# Point mutations in a minibinder against a Burkholderia DUF1488 protein

The starting design was a 94-residue helical minibinder, modelled against a DUF1488 domain-containing protein from Burkholderia.

Target sequence: MDAAELQPRVAPDGQSITFVLSSSGRNIDCRVAREVLEQHFWVQPDATETRILRAFADGRGRIVAMAERKMLSHGGERVVLTMDDFSNRR

Starting binder sequence: SLRLKLTKNQLEDIKSALSKSKKARRKLMRKIEAAAQQKPEDEEEVNQLFIKQVNEVLEEMMAEGEEAEEMSEEEIQRRAQEKIDNFNALLAAQ

Structure prediction before any mutation:
Amino acid sequence: MDAAELQPRVAPDGQSITFVLSSSGRNIDCRVAREVLEQHFWVQPDATETRILRAFADGRGRIVAMAERKMLSHGGERVVLTMDDFSNRR
Amino acid sequence: SLRLKLTKNQLEDIKSALSKSKKARRKLMRKIEAAAQQKPEDEEEVNQLFIKQVNEVLEEMMAEGEEAEEMSEEEIQRRAQEKIDNFNALLAAQ
Repeated sequence: MDAAELQPRVAPDGQSITFVLSSSGRNIDCRVAREVLEQHFWVQPDATETRILRAFADGRGRIVAMAERKMLSHGGERVVLTMDDFSNRR
Repeated sequence: SLRLKLTKNQLEDIKSALSKSKKARRKLMRKIEAAAQQKPEDEEEVNQLFIKQVNEVLEEMMAEGEEAEEMSEEEIQRRAQEKIDNFNALLAAQ
């Protein structure tokens, strides 16, 4: 999906990025913890909102793939991605 | 001189990409070589460019569902350090 279609927004508390994933004709409310962007997508802890959203757009392929995997495993209408979801090599 | 500055989690991402398959390792090599040719101008651009390549390989491997190869932790670490060193060397040659 194009980055614009995901409608990414920094949450009011600044600690997550919300986005909308379109799957099988349904919209799924998603969010990814800001810490994930800092630890896996090269976002500085003091990054501006514009910088955070750019990093999201650059990393959207991996973020969307993870959200889709978790949605299929848990079957919900809401997906929350945390650092635990990005633990590799298991 | 410009050099990679990676977090512990980014190093684990490199190791993960390198442990998936020979295809993933070749793809990452090609991507980081091409990235070095873009002649990044500062530390932020250097790190972002490299990490973008790693994340793209990881995305592709998730879609393909490839099984991990059997490789010791020591060999994975050596290969990860080799890729980092090669990228830094390519930057220094410019």

The binder met the target mainly through helices 1 and 3. Helix 1 lay against target Gln39, His40 and Trp42 and reached Arg62, Asn88 and Arg89. Helix 3 ran from target Arg51 past the loop holding Phe41 and Trp42, then along the helix bearing Gly61, Arg62, Ala65 and Met66. All structures and binding effects described here came from computational prediction, not from measurement. Each variant was made from, and compared with, the current lead, initially the starting design.

## Q48Y

Binder Gln48, in helix 3, rested against target Trp42 and was changed to tyrosine. Predicted affinity fell, and the mutation was dropped. The variant could not be placed reliably on the target, leaving no contacts to explain the loss.

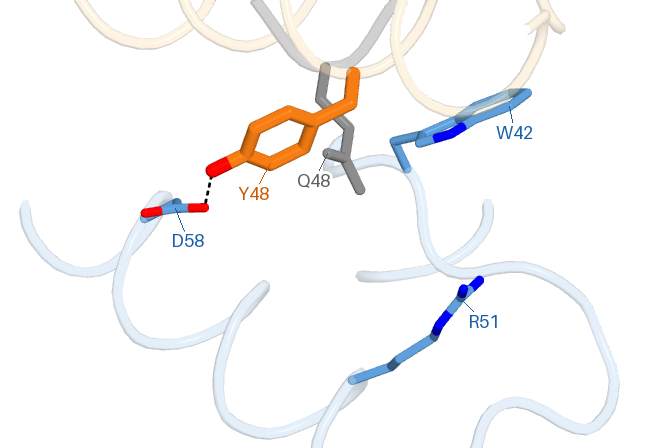
Q48Y near target Trp42, Arg51 and Asp58, with the old side chain gray, the new one orange and target residues blue. In every panel, a dashed line is a polar contact in that particular model; the text counts only contacts that most of the models share.

## I51G

Glycine replaced binder Ile51, a helix 3 residue that grazed target His40 and Phe41. This variant was predicted to bind better and became the current lead.

Gly51 only brushed target Trp42, but the pose shifted. Binder Leu6 and Ile14 now met Trp42, and binder Gln10 hydrogen-bonded to the backbone of target Glu38. Binder Thr7, Glu12 and Asn47 lost their respective interactions with target Gln39, Arg89 and Trp42. Although glycine usually destabilizes helices, removing the side chain probably let nonpolar groups settle around the tryptophan ring.

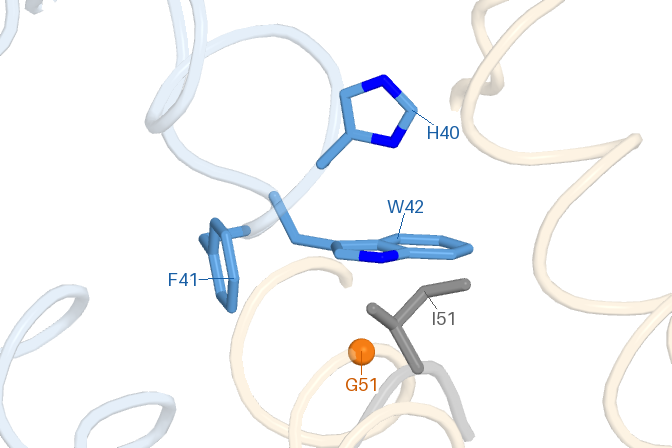
I51G with target His40, Phe41 and Trp42.

## N9L

In helix 1, binder Asn9 hydrogen-bonded to target Gln39 and lay against both it and His40. Mutation to leucine was predicted to be harmless but brought no gain and was not kept. Leu9 retained only the packing against Gln39, suggesting that the hydrogen bond was dispensable.

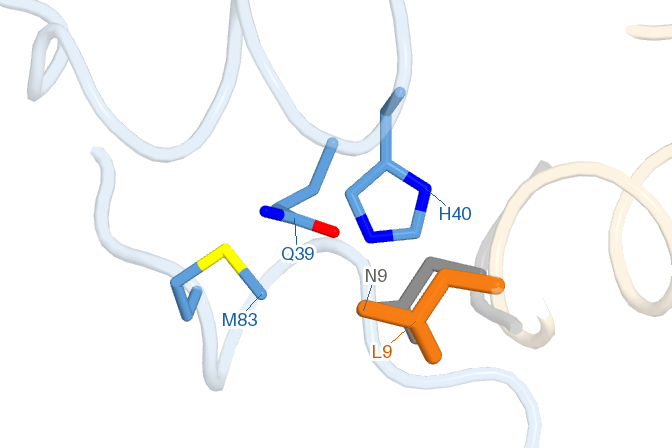
N9L with target Gln39, His40 and Met83.

## D13Y

Binder Asp13, in helix 1, formed a hydrogen bond with target His40 and a salt bridge with target Arg62. With tyrosine in its place, computed binding went down sharply, and the current lead stood. No dependable pose emerged. A bulky, neutral ring would forfeit the charge pairing and might crowd this polar site.

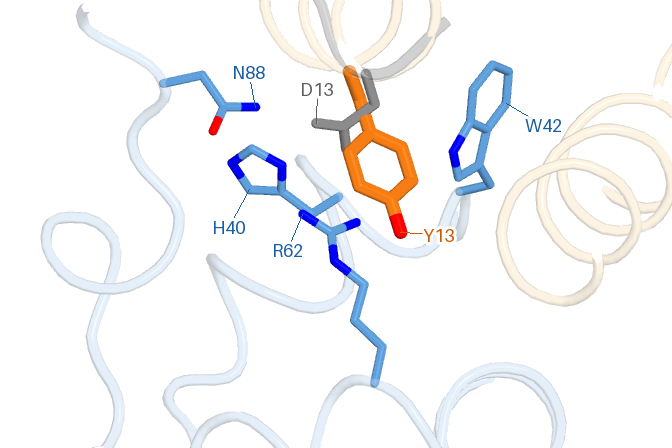
D13Y laid onto the earlier design's pose, with target His40, Trp42, Arg62 and Asn88.

## G51D

Aspartate was introduced at binder Gly51, which lightly touched target Trp42. The mutation was predicted to be very harmful and was discarded. The model gave no trustworthy placement, but a carboxylate here would plausibly take up needed room and lose contact with water beside the aromatic ring.

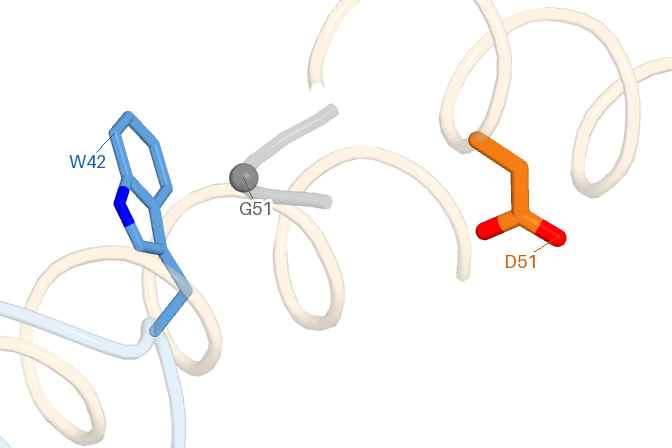
G51D superimposed on the earlier design's pose, beside target Trp42.

## E59A

Binder Glu59, in helix 3, sat against target Gly61 and was shortened to alanine. Predicted affinity rose substantially, making this variant the current lead.

Ala59 contacted both Gly61 and Arg62 of the target. Binder Lys52 gained a salt bridge to target Asp58, while binder Gln10 lost its hydrogen bond to the target backbone. Glycine leaves a flat patch on a helix, and a methyl group probably fitted that patch better than a long, charged side chain did.

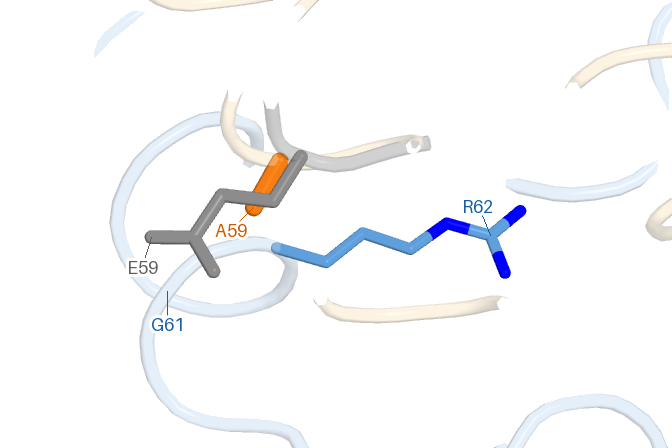
E59A with target Gly61 and Arg62.

## A89S

Serine replaced binder Ala89, a helix 4 residue with no persistent target contact. Computed binding was essentially unchanged, and alanine was retained. Ser89 also stayed clear of the target, which presumably left its hydroxyl nothing to contribute.

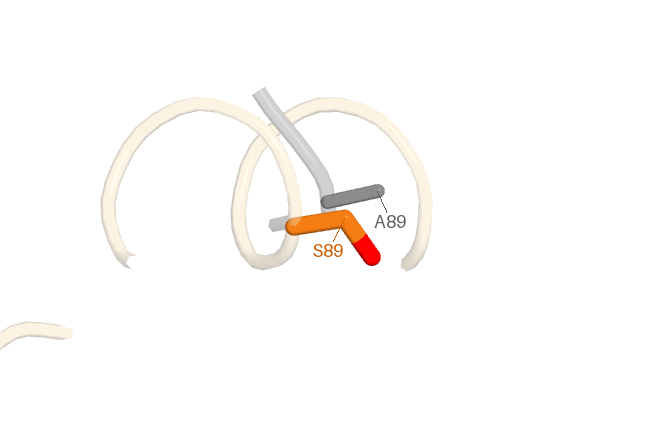
A89S, with no target residue close enough to be drawn.

## D13T

Binder Asp13, the partner of target His40 and Arg62, was changed to threonine. The variant was predicted to bind worse and was set aside. Thr13 made only glancing contact with target His40, Trp42, Arg62 and Asn88. Binder Lys15 and Ser16 came against target Arg89, with the lysine bringing like charges together. Losing the hydrogen bond and salt bridge was the likeliest cost.

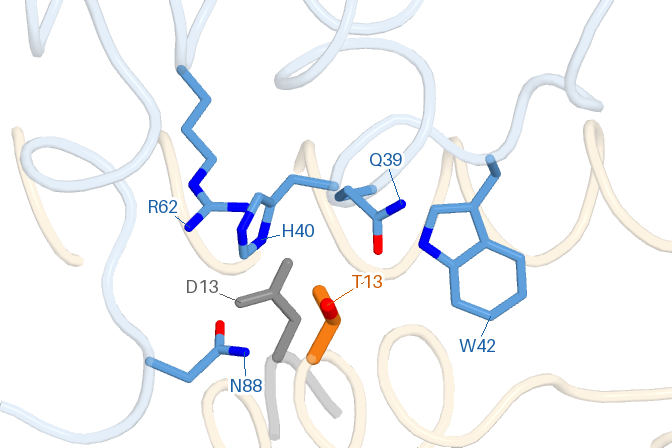
D13T with target Gln39, His40, Trp42, Arg62 and Asn88.

## L6E

Binder Leu6, in the loop before helix 1, leaned on target Trp42. Substituting glutamate was predicted to diminish binding greatly, so leucine stayed. The complex could not be modelled with confidence, although a charged group seemed a poor substitute for a nonpolar contact with the ring.

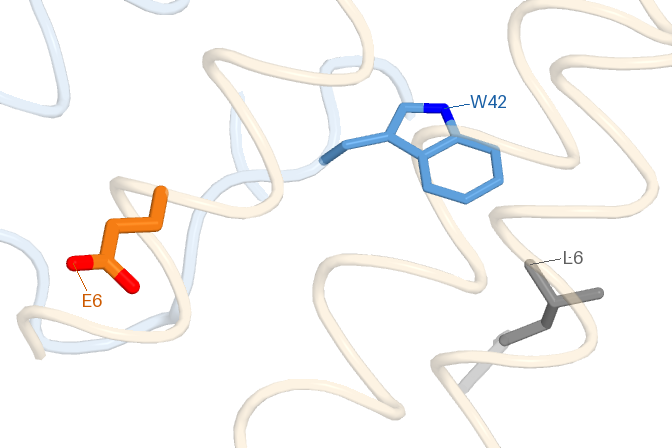
L6E overlaid on the earlier design's pose, beside target Trp42.

## D13K

Lysine reversed the charge of binder Asp13, which bridged target His40 and Arg62. Predicted affinity fell steeply, and the mutation was rejected.

Lys13 still hydrogen-bonded to His40 and lay against it, but the salt bridge was gone, as was the packing of binder Asn9 against target Gln39 and His40. New contacts from binder Asn47 to target Trp42 and binder Met62 to target Arg69 did not compensate. Together with the tyrosine and threonine variants, this pointed to a need for negative charge beside Arg62.

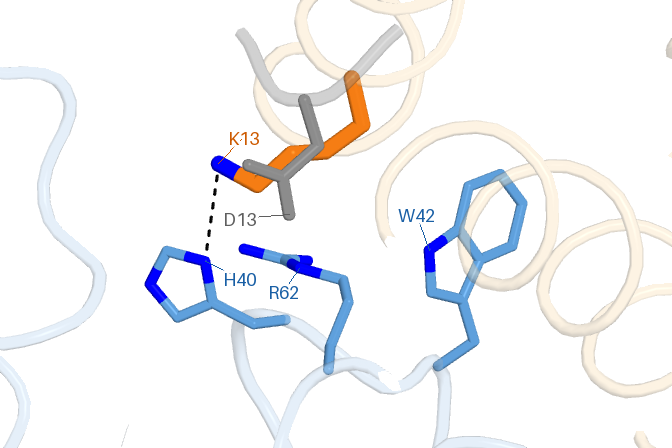
D13K with target His40, Trp42 and Arg62.

## E56T

Binder Glu56, in helix 3, skimmed target Asp58 and was mutated to threonine. Predicted affinity held level, and the current lead remained. Thr56 had no lasting target contact, consistent with a peripheral position.

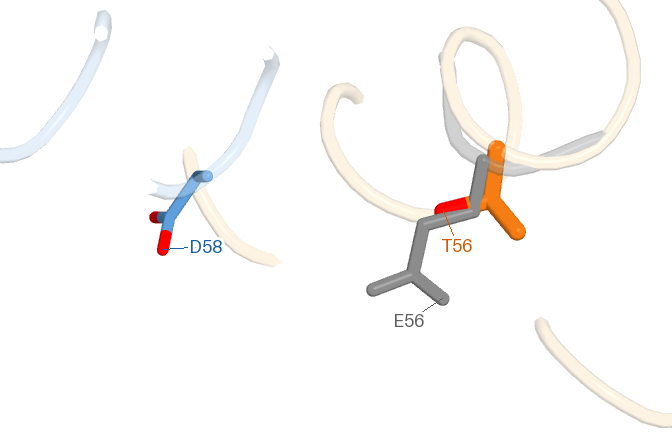
E56T with target Asp58.

## N47Q

Glutamine lengthened binder Asn47, a helix 3 residue in marginal contact with target Trp42 and Gln44. The change was predicted to be neutral and was not adopted. Gln47 lay more fully against Trp42, but the added contact from a flexible, polar side chain apparently counted for little.

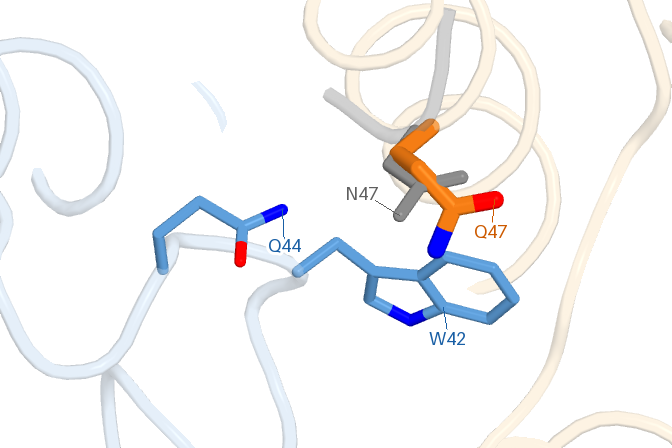
N47Q with target Trp42 and Gln44.

## G51Y

Binder Gly51, just within reach of target Trp42, was replaced by tyrosine. The variant was predicted to bind far worse, and glycine was kept.

Tyr51 contacted target His40, Phe41 and Trp42 and hydrogen-bonded to the histidine's backbone and side chain. However, binder Ile14 lost target Trp42, and binder Glu44 lost its packing against target Gln44 and Arg51. Binder Lys15 and Ser16 met target Arg89, again putting positive charges close together. Since isoleucine and aspartate also trailed glycine, bulk here probably disturbed the surrounding fit, whatever contacts it made itself.

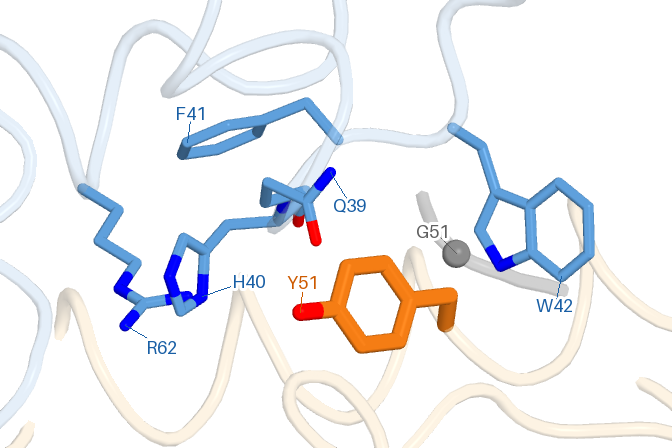
G51Y with target Gln39, His40, Phe41, Trp42 and Arg62.

## E12K

Binder Glu12, in helix 1, had no stable target contact in the current lead and was switched to lysine. Computed binding hardly moved, and the mutation was not carried forward. Lys12 likewise found no partner, so charge at this position seemed unimportant in this pose.

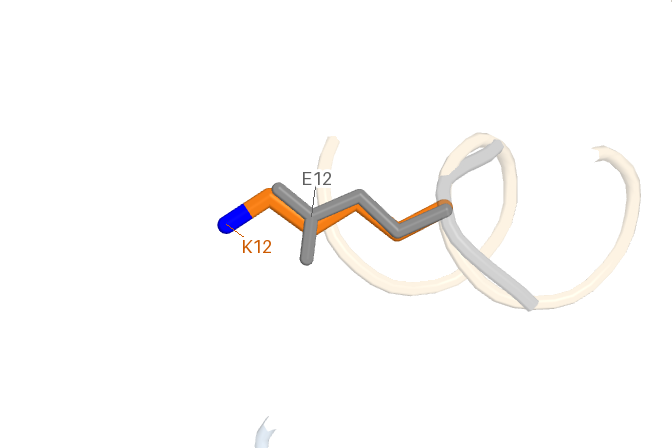
E12K, with no target residue near enough to be shown.

## L6P

Proline replaced binder Leu6, the loop residue lying against target Trp42. The mutation was predicted to boost binding, and the variant became the current lead.

Pro6 preserved the Trp42 contact, and binder Leu4 and Asn47 joined it at the ring, while binder Glu44 lost its packing against target Gln44. Proline offers a nonpolar surface, unlike glutamate, and restricts the backbone more than leucine does. It may therefore have held the loop in a shape that enclosed the tryptophan.

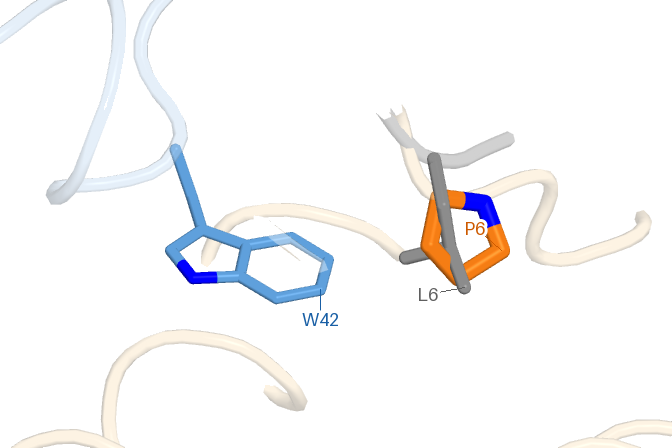
L6P with target Trp42.

## L4F

Binder Leu4, in the same loop, now touched target Trp42 and was enlarged to phenylalanine. Computed binding went down, so leucine was retained. Phe4 reached Trp42, but binder Pro6 and Asn47 no longer rested on it. The larger, rigid side chain probably displaced its neighbors.

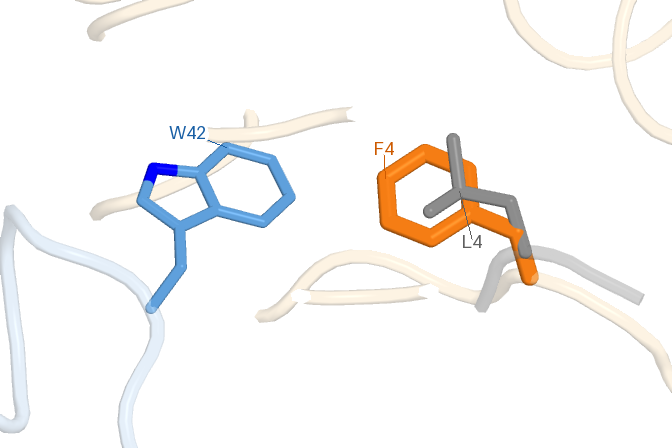
L4F with target Trp42.

## N47M

Binder Asn47, which lay against target Trp42 in the current lead, was changed to methionine. The variant was predicted to bind about equally well and was not kept. Met47 maintained the contact, and binder Glu44 regained target Gln44. As with glutamine, the position appeared tolerant of a longer side chain.

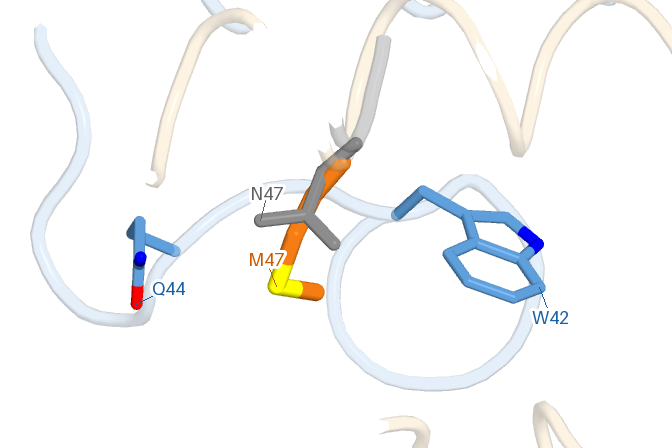
N47M with target Trp42 and Gln44.

## The design carrying L6P, I51G and E59A

The best design overall combined I51G, E59A and L6P and was predicted to bind far better than the starting design, with a confidently modelled interface.

Final binder sequence: SLRLKPTKNQLEDIKSALSKSKKARRKLMRKIEAAAQQKPEDEEEVNQLFGKQVNEVLAEMMAEGEEAEEMSEEEIQRRAQEKIDNFNALLAAQ

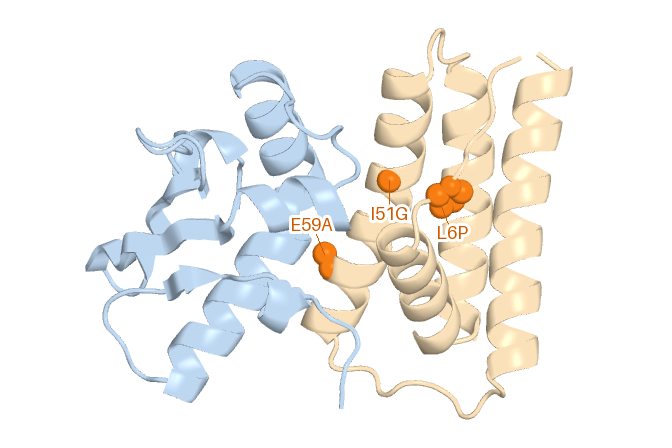
The final complex, with the target pale blue, the binder pale orange and side chains that differ from the start as orange spheres.

The predictions favored a binder that surrounded target Trp42 with mostly nonpolar side chains. Binder Leu4, Pro6, Ile14 and Phe50 did this, alongside Gln10 and the more tolerant position 47. Glycine was the best residue tried at binder position 51, apparently because it left room for that arrangement.

Beside this cluster, the models favored aspartate at binder position 13, engaging target His40 and Arg62. Binder Asn55 hydrogen-bonded to the same pair. Along the target helix, the small Ala59 of the binder suited target Gly61, while binder Leu58 covered target Arg62 and binder Met62 covered target Ala65 and Met66. Binder Glu44 paired with target Arg51, and binder Gln48 and Lys52 with target Asp58. Binder positions 10, 14, 44, 50, 52, 55, 58 and 62 were never varied, so their roles rested on modelled contacts alone.

In the binder, the predictions argued against losing the negative charge at position 13, placing acidic residues at 6, 51 or 59, and introducing aromatic bulk at 4, 48 or 51. Overall, they favored compact side chains that let the surfaces fit together while keeping the salt bridge to target Arg62.